A phenylalanine on a helix of the target, a core-binding (CB) domain-containing protein, lay beside a second phenylalanine and a histidine at one end of the site examined here. The other end was formed by the target's N-terminal strand, and the binder was a nanobody. All structures and binding outcomes were computational estimates, and none was measured.

Target sequence: METKKEKMSWQELLIVYLEFKQLRKQTIYNYQRYIEAFTRFFNRDFTDINSINHKTVSNFRGHILEVRQCKNVTWNSYCRHFKALMGFGIEHGLVIQKKIHLIRC

Starting nanobody, numbered sequentially like the target: EVQLVESGGGLVQPGGSLTLSCAASGSISNFNLMAWYRQAPGKKRELVAGIFRSDNTFYMDSVKGRFTISRDNAKNSVYLQMNSLRAEDTAVYYCAAYVPRDEFYVYWGQGTLVTVSS

Predicted structure:
């Protein structure tokens, strides 16, 4: 079997980010928890990071605020973590640059 | 299409050294990140070290100071120098390339086995 290829995923971007940034253990745990919640919400079909759009972000926001009844500060925390992760991906050419505008807090 | 071929694996005693090589079929200067991963039996694949297009490098904590990633654009190759090897380093080592074309793909080699044993 020769070289295998896969589209860039949220899980792969997170792995690279966490090894590069060398964050404190609690911050690492928060990133893992937030990305897990996001990917569980969309089932495994949302593993390709470049498939994110306004609808997927809006649906997840509604889930956090309305179904889980979390506060806006919790949603803002999710947004900050996603924006930091996406910003890293864009900086290093791992993510399409225009995608960061889809994540509104 | 990118092809990646790893080599340099083998059997080595604890405290020994090995150099892994990853040869690419295309120009590696166009890849945004090249990395080494490893997978031990019964474990998930884990990121070992990476080198960005800028030559900025990073390492997992357990290999810092023992492993060095480098690249040679003229030879289209990336290397992993592994020193002070331990039994816990036993794994299949995979080369990965992060290509920024239209879809942003990760390409995986087939792997090279490193066994650290007395």
């Amino acid at each position: 079997m020769e070289t295998k290829k896969e589209k860039m995923s949220w899980q792969e971007l997170l792995i690279v980010y966490l090894e590069f940034k060398q964050l404190r253990k609690q911050t690492i745990y928060n990133y893992q928890r937030y990305i897990e919640a996001f990917t569980r919400f969309f089932n495994r079909d949302f593993t390709d990071i470049n498939s994110i759009n306004h609808k997927t972000v809006s649906n997840f926001r509604g889930h956090i605020l309305e179904v889980r009844q979390c506060k806006n500060v919790t949603w803002n925390s999710y947004c900050r973590h996603f924006k930091a992760l996406m910003g890293f991906g864009i900086e290093h050419g791992l993510v399409i640059q225009k995608k960061i505008h889809l994540i509104r807090c | 299409e990118v092809q990646l071929v790893e080599s340099g694996g083998g059997l080595v005693q604890p405290g020994g050294s090995l150099t892994l090589s990853c040869a690419a079929s295309g120009s590696i200067s166009n890849f945004n990140l090249m990395a080494w991963y490893r997978q031990a039996p019964g474990k998930k694949r884990e990121l070992v070290a990476g080198i960005f297009r800028s030559d900025n490098t990073f390492y997992m904590d357990s290999v810092k100071g023992r492993f060095t990633i480098s690249r040679d654009n003229a030879k289209n190759s990336v290397y992993l120098q592994m020193n002070s090897l331990r039994a816990e380093d036993t794994a299949v080592y995979y080369c990965a390339a992060y290509v920024p074309r239209d879809e942003f793909y990760v390409y995986w080699g087939q792997g090279t086995l490193v066994t650290v044993s007395s």

In the starting model, the binder's CDR2 covered the aromatic group of target Phe20, Phe88 and His92. Binder Phe104, Val106 and Trp108 paired through their backbones with target Met8, Glu6 and Lys4.

The first design carried R101E, at a CDR3 arginine with no lasting target contact. It was favored by the calculation and became the running best. Glu101 formed a salt bridge with target Lys5, suggesting that a negative charge suited the lysine-rich strand.

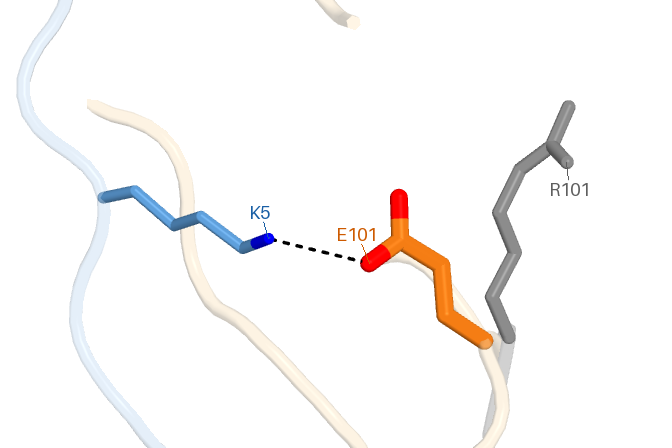
R101E beside target Lys5, with the old side chain gray, the new one orange and the target blue. Each close-up shows one of several predicted models, with close polar atoms joined by dashes; the discussion ignores those that don't recur across predictions.

N56E replaced a CDR2 asparagine that rested against target Phe20. Predicted affinity was essentially unchanged, and the mutation was not kept. Glutamate lay against the same ring, apparently gaining nothing from its charge.

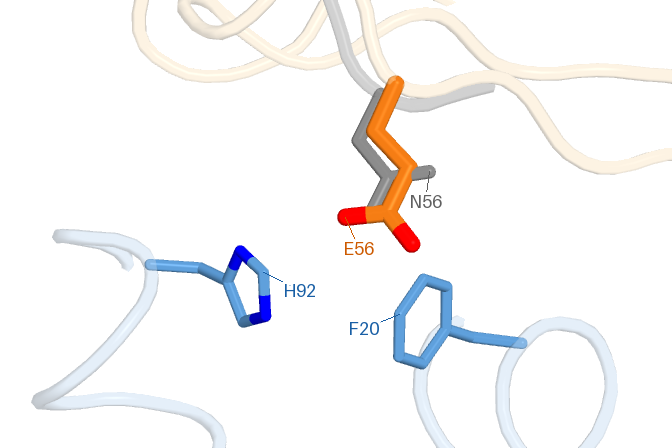
N56E with target Phe20 and His92.

F58H and Y105Q were combined next. In CDR2, Phe58 had covered target Val16, Glu19 and Phe20, while Tyr105 in CDR3 had lain along target Lys5 and Lys7. The predicted loss was large. No reliable complex emerged, and although both side chains had become smaller and more polar, their effects could not be separated.

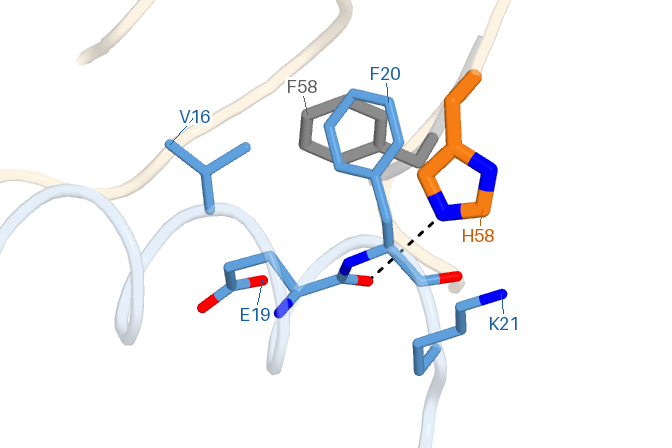
F58H with target Val16, Glu19, Phe20 and Lys21.

Another design paired F58Q, at the same helix contact, with L33F, at a CDR1 leucine touching target Val16 and Leu94. The calculation strongly disfavored it and could not place the binder confidently. The missing ring at 58, crowding at 33, or both may have been responsible.

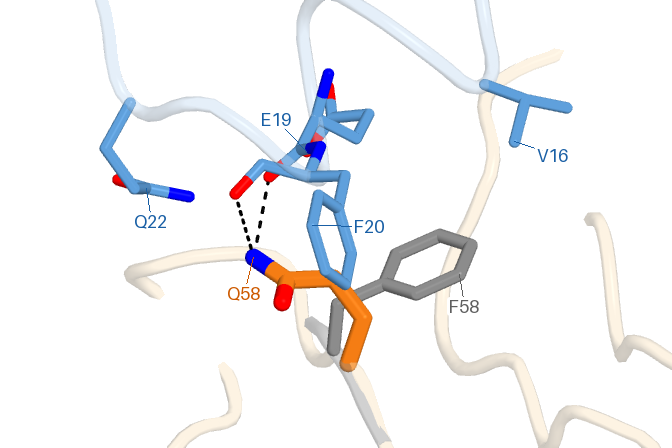
F58Q with target Val16, Glu19, Phe20 and Gln22.

E103W and V106H altered two CDR3 residues: Glu103 sat near the like charge of target Asp48, and Val106 leaned on target Met8 while pairing with Glu6. Predicted affinity was far lower. The binding mode became uncertain, perhaps because one or both larger rings fitted poorly beside the paired backbones.

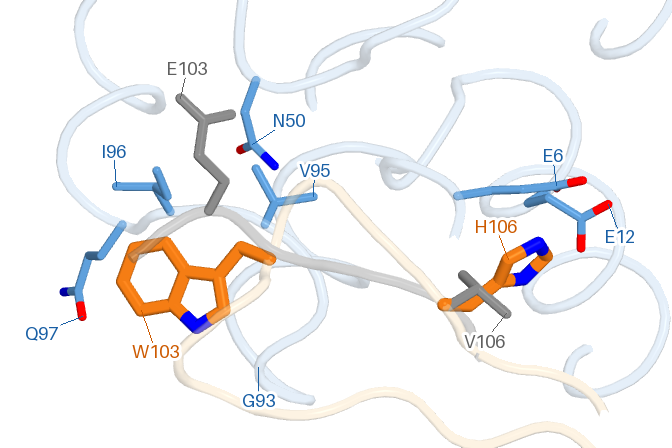
E103W and V106H laid onto the earlier design's pose, near target Glu6, Glu12, Asn50 and Ile96.

V106Q changed only the valine against target Met8, and gave a predicted loss. Gln106 kept the backbone bond but lay against target Glu12 instead, as did binder Tyr37. Binder Tyr98 lost its hydrogen bond to Glu12 and its contact with target Val16, and the Glu101 salt bridge disappeared. A polar amide probably made a poor neighbor for methionine.

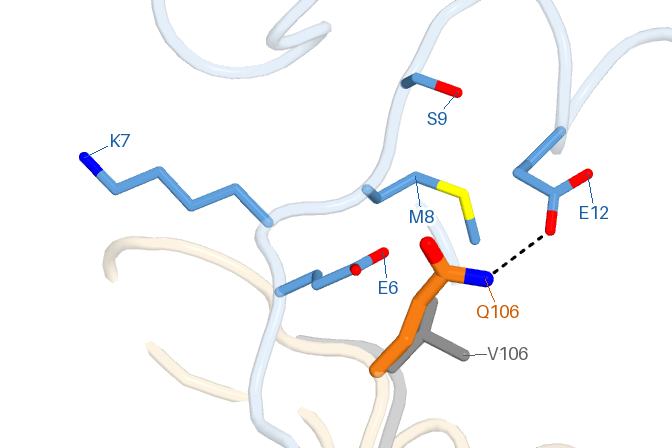
V106Q with target Glu6, Met8 and Glu12.

Y105N shortened the residue lying along target Lys5 and Lys7. This design was disfavored. Asn105 only grazed the strand, and binder Phe104 lost its backbone bond to target Met8. The tyrosine ring may have steadied the pairing by resting on the hydrocarbon stems of the lysines.

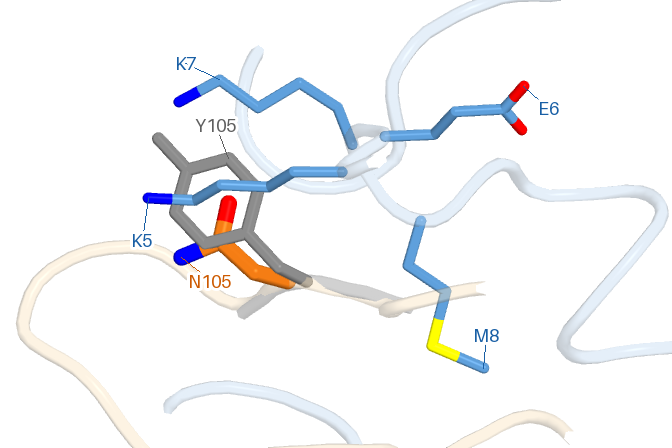
Y105N with target Lys5 through Met8.

F52L and Y59M came together in CDR2, where Phe52 met target Phe20, Phe88 and His92, and Tyr59 only brushed target Glu19. A large predicted loss followed, with no dependable model of the complex. The earlier contacts pointed toward position 52, but this pair could not establish that.

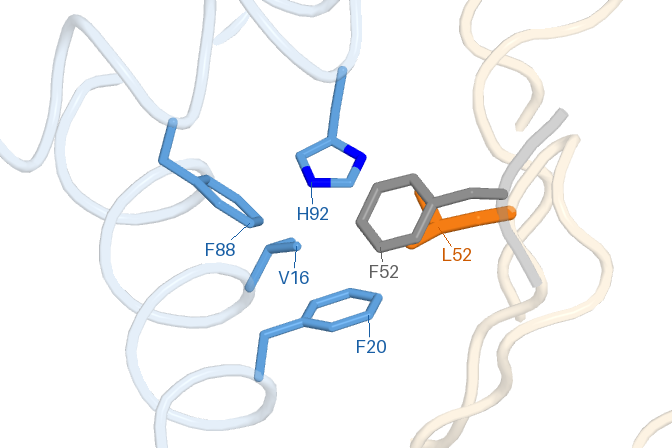
F52L, from the double mutant, with target Val16, Phe20, Phe88 and His92.

F52Y added a hydroxyl to the ring facing those three aromatic residues. Predicted affinity was much lower, and the binder's placement was unresolved. The longer ring may not have fitted, although no contacts were available to show this.

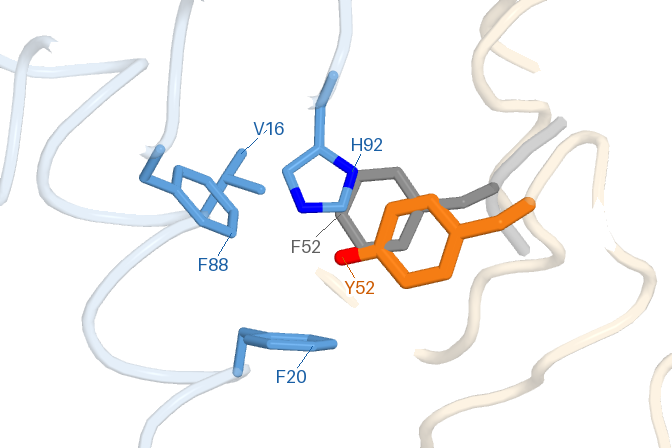
F52Y with target Val16, Phe20, Phe88 and His92.

F52L was then made alone at the same aromatic contact. It was strongly disfavored, so this mutation sufficed for a loss without Y59M. Leu52 still touched target Phe20 and His92 but no longer reached Phe88, suggesting that hydrophobic character alone did not reproduce the fit of phenylalanine.

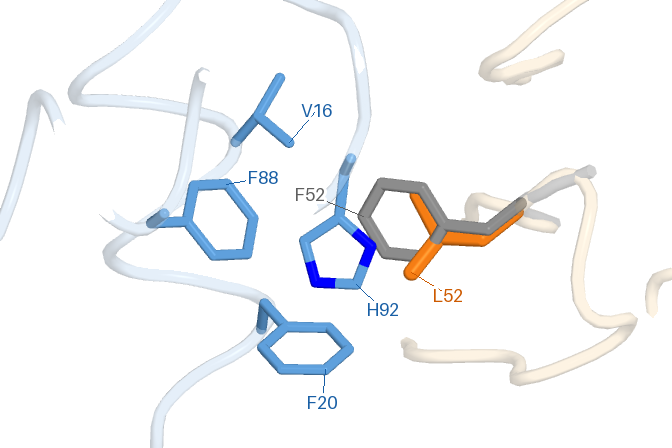
F52L alone with target Val16, Phe20, Phe88 and His92.

F52Q changed that ring again, together with F104M in CDR3, where Phe104 had rested on the target loop from Gly93 to Ile96. The result was a large predicted loss. Two nonpolar contacts had been altered at once, and without a trustworthy structure neither could be singled out.

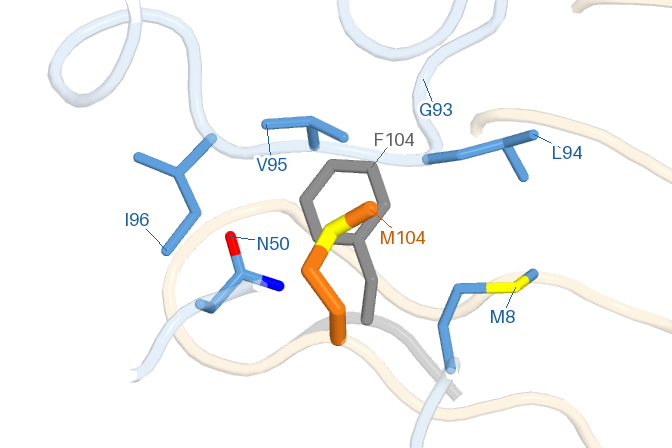
F104M with target Met8, Asn50 and Gly93 through Ile96.

N32S shortened a CDR1 asparagine that hydrogen-bonded to the backbone of target Gly93. Predicted affinity was higher, and N32S joined R101E in the running best. Ser32 kept both the bond and the packing against Gly93, while the Glu101 salt bridge was absent from this model. The contacts therefore did not explain the gain.

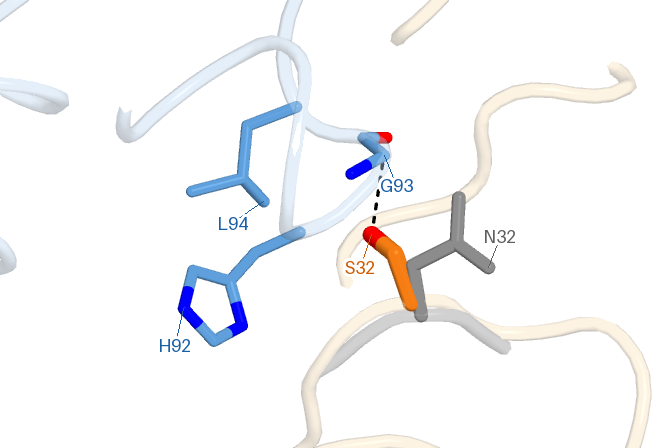
N32S with target His92, Gly93 and Leu94.

F58T and E103R were made on this background, in which Phe58 touched target Glu19 and Phe20, and Glu103 formed a salt bridge with target Lys7. The pair was heavily disfavored. Arg103 bridged to target Asp48 instead, Thr58 retained only Phe20, and target Val16 lost binder Leu47 while gaining Phe52. Thinner coverage of the helix was a plausible cause, though the charge reversal could also have contributed.

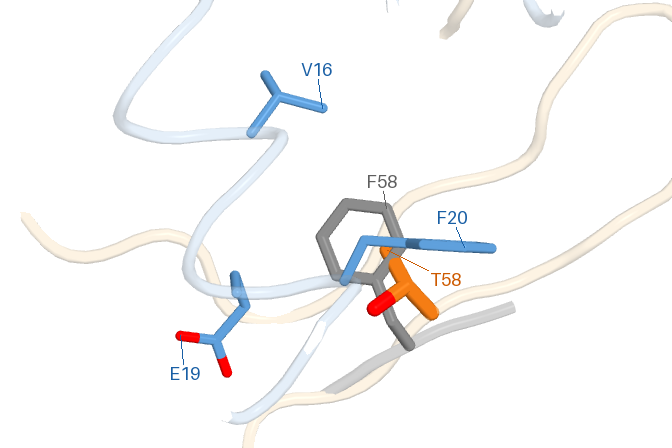
F58T with target Val16, Glu19 and Phe20.

F58Y placed a hydroxyl on the ring over target Glu19 and Phe20. Predicted affinity fell sharply. Tyr58 kept both contacts and added a hydrogen bond to Glu19, so the contacts offered no clear explanation. Partly burying the hydroxyl may have cost more than that bond returned.

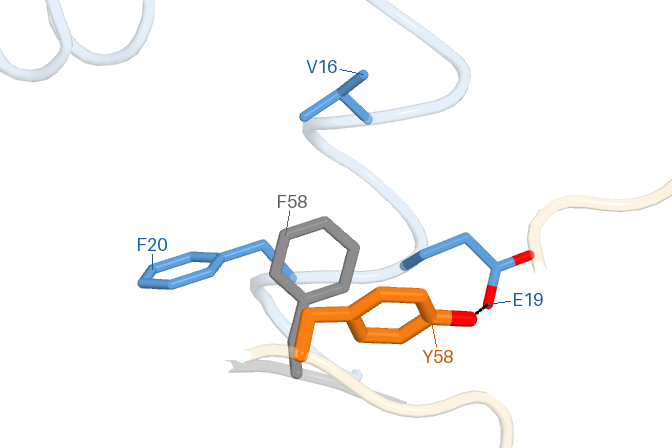
F58Y with target Val16, Glu19 and Phe20.

F52V put a short, branched side chain in place of the ring against target Phe20, Phe88 and His92. The predicted loss was large, and no convincing arrangement was found. Valine presumably could neither span that group nor offer a polar bond in exchange.

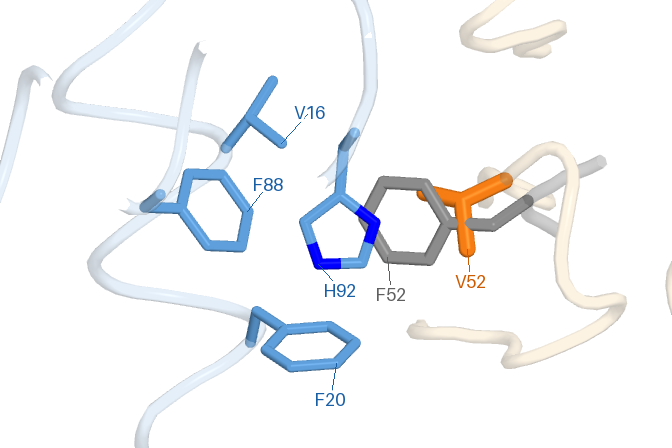
F52V with target Val16, Phe20, Phe88 and His92.

F104V and V106I reduced the side chain on the target's Gly93 to Ile96 loop and enlarged the one on target Met8. The calculation favored the pair, and both were carried forward. With the backbone bonds intact, Val104 exchanged its Gly93 contact for Met8, and Ile106 reached target Glu12 as well as Met8. Binder Glu101 regained target Lys5 as binder Glu1 released it, and Glu103 added packing against target Lys7 and a hydrogen bond to target Asn50. Closer nonpolar packing around the methionine may have helped, but neither mutation was tested alone.

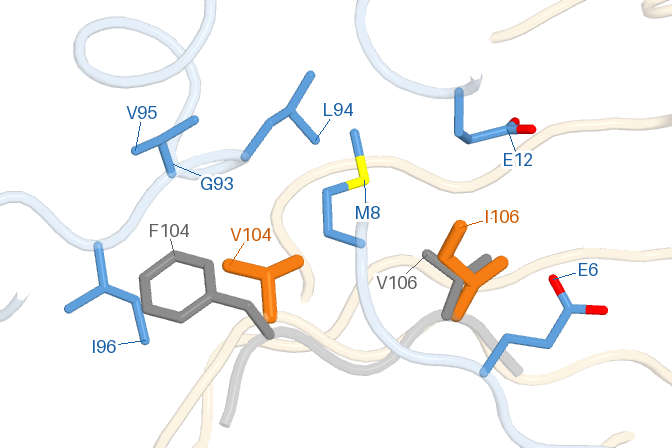
F104V and V106I with target Glu6, Met8, Glu12 and Gly93 through Ile96.

E103D shortened the acid that engaged target Lys7 and Asn50 close to Asp48. The calculation showed no clear preference, so Glu103 stayed. Asp103 lost the salt bridge but kept the other contacts, implying that the bridge contributed little.

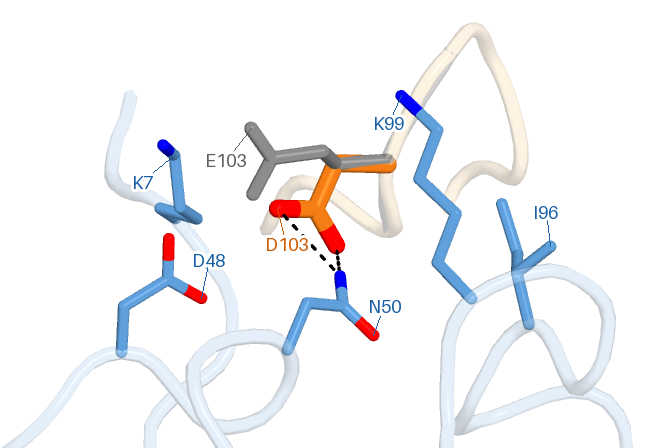
E103D with target Lys7, Asp48 and Asn50.

F52E and V104I changed the ring on the target's aromatic group and the valine against target Met8, Leu94, Val95 and Ile96. Predicted affinity was about the same, and the running best was retained. Glu52 traded the aromatic packing for a hydrogen bond to target His92, while Ile104 kept the contacts of valine. Target Glu12 gained a salt bridge with binder Arg45 and lost its contacts with Tyr98. The new polar bonds, the isoleucine or the altered CDR3 background may have compensated for the ring, which was evidently not indispensable in every context.

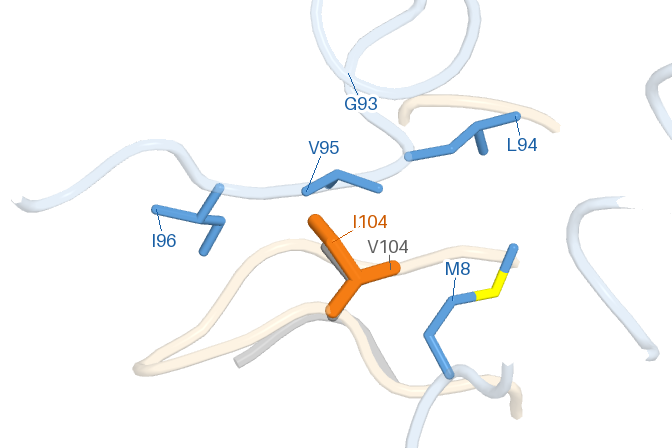
V104I with target Met8 and Gly93 through Ile96.

The best design overall carried N32S, R101E, F104V and V106I. Its interface was modelled with confidence, and its predicted affinity was far higher than that of the start.

Final sequence: EVQLVESGGGLVQPGGSLTLSCAASGSISNFSLMAWYRQAPGKKRELVAGIFRSDNTFYMDSVKGRFTISRDNAKNSVYLQMNSLRAEDTAVYYCAAYVPEDEVYIYWGQGTLVTVSS

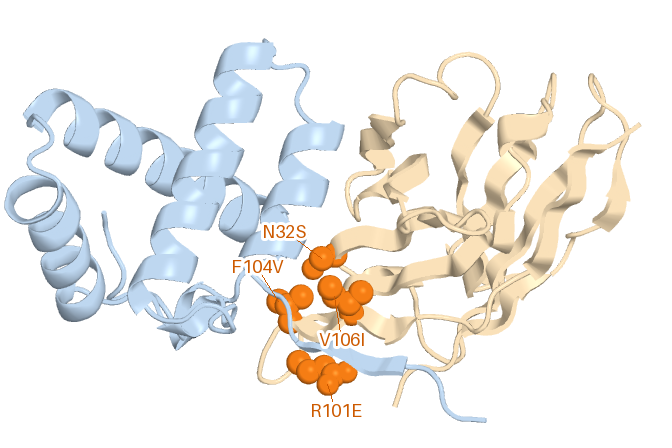
The final complex, with the target pale blue, the binder pale orange and the mutated side chains as orange spheres.

Taken together, the predictions favored a binder that paired its CDR3 backbone with the target's N-terminal strand and surrounded target Met8 with aliphatic side chains, here Val104 and Ile106, alongside Tyr98. They preferred tyrosine at binder position 105 along the target lysines, glutamate over arginine at 101, and serine over asparagine at 32, against the backbone of target Gly93. Glutamate at 56 and aspartate at 103 made little difference.

On the target's helices, the predictions favored keeping phenylalanine at binder positions 52 and 58, both against target Phe20. The only replacement tolerated was Glu52, in company with Ile104. The calculation weighed against tyrosine at either position, leucine or valine at 52, and polar amides at 105 or 106.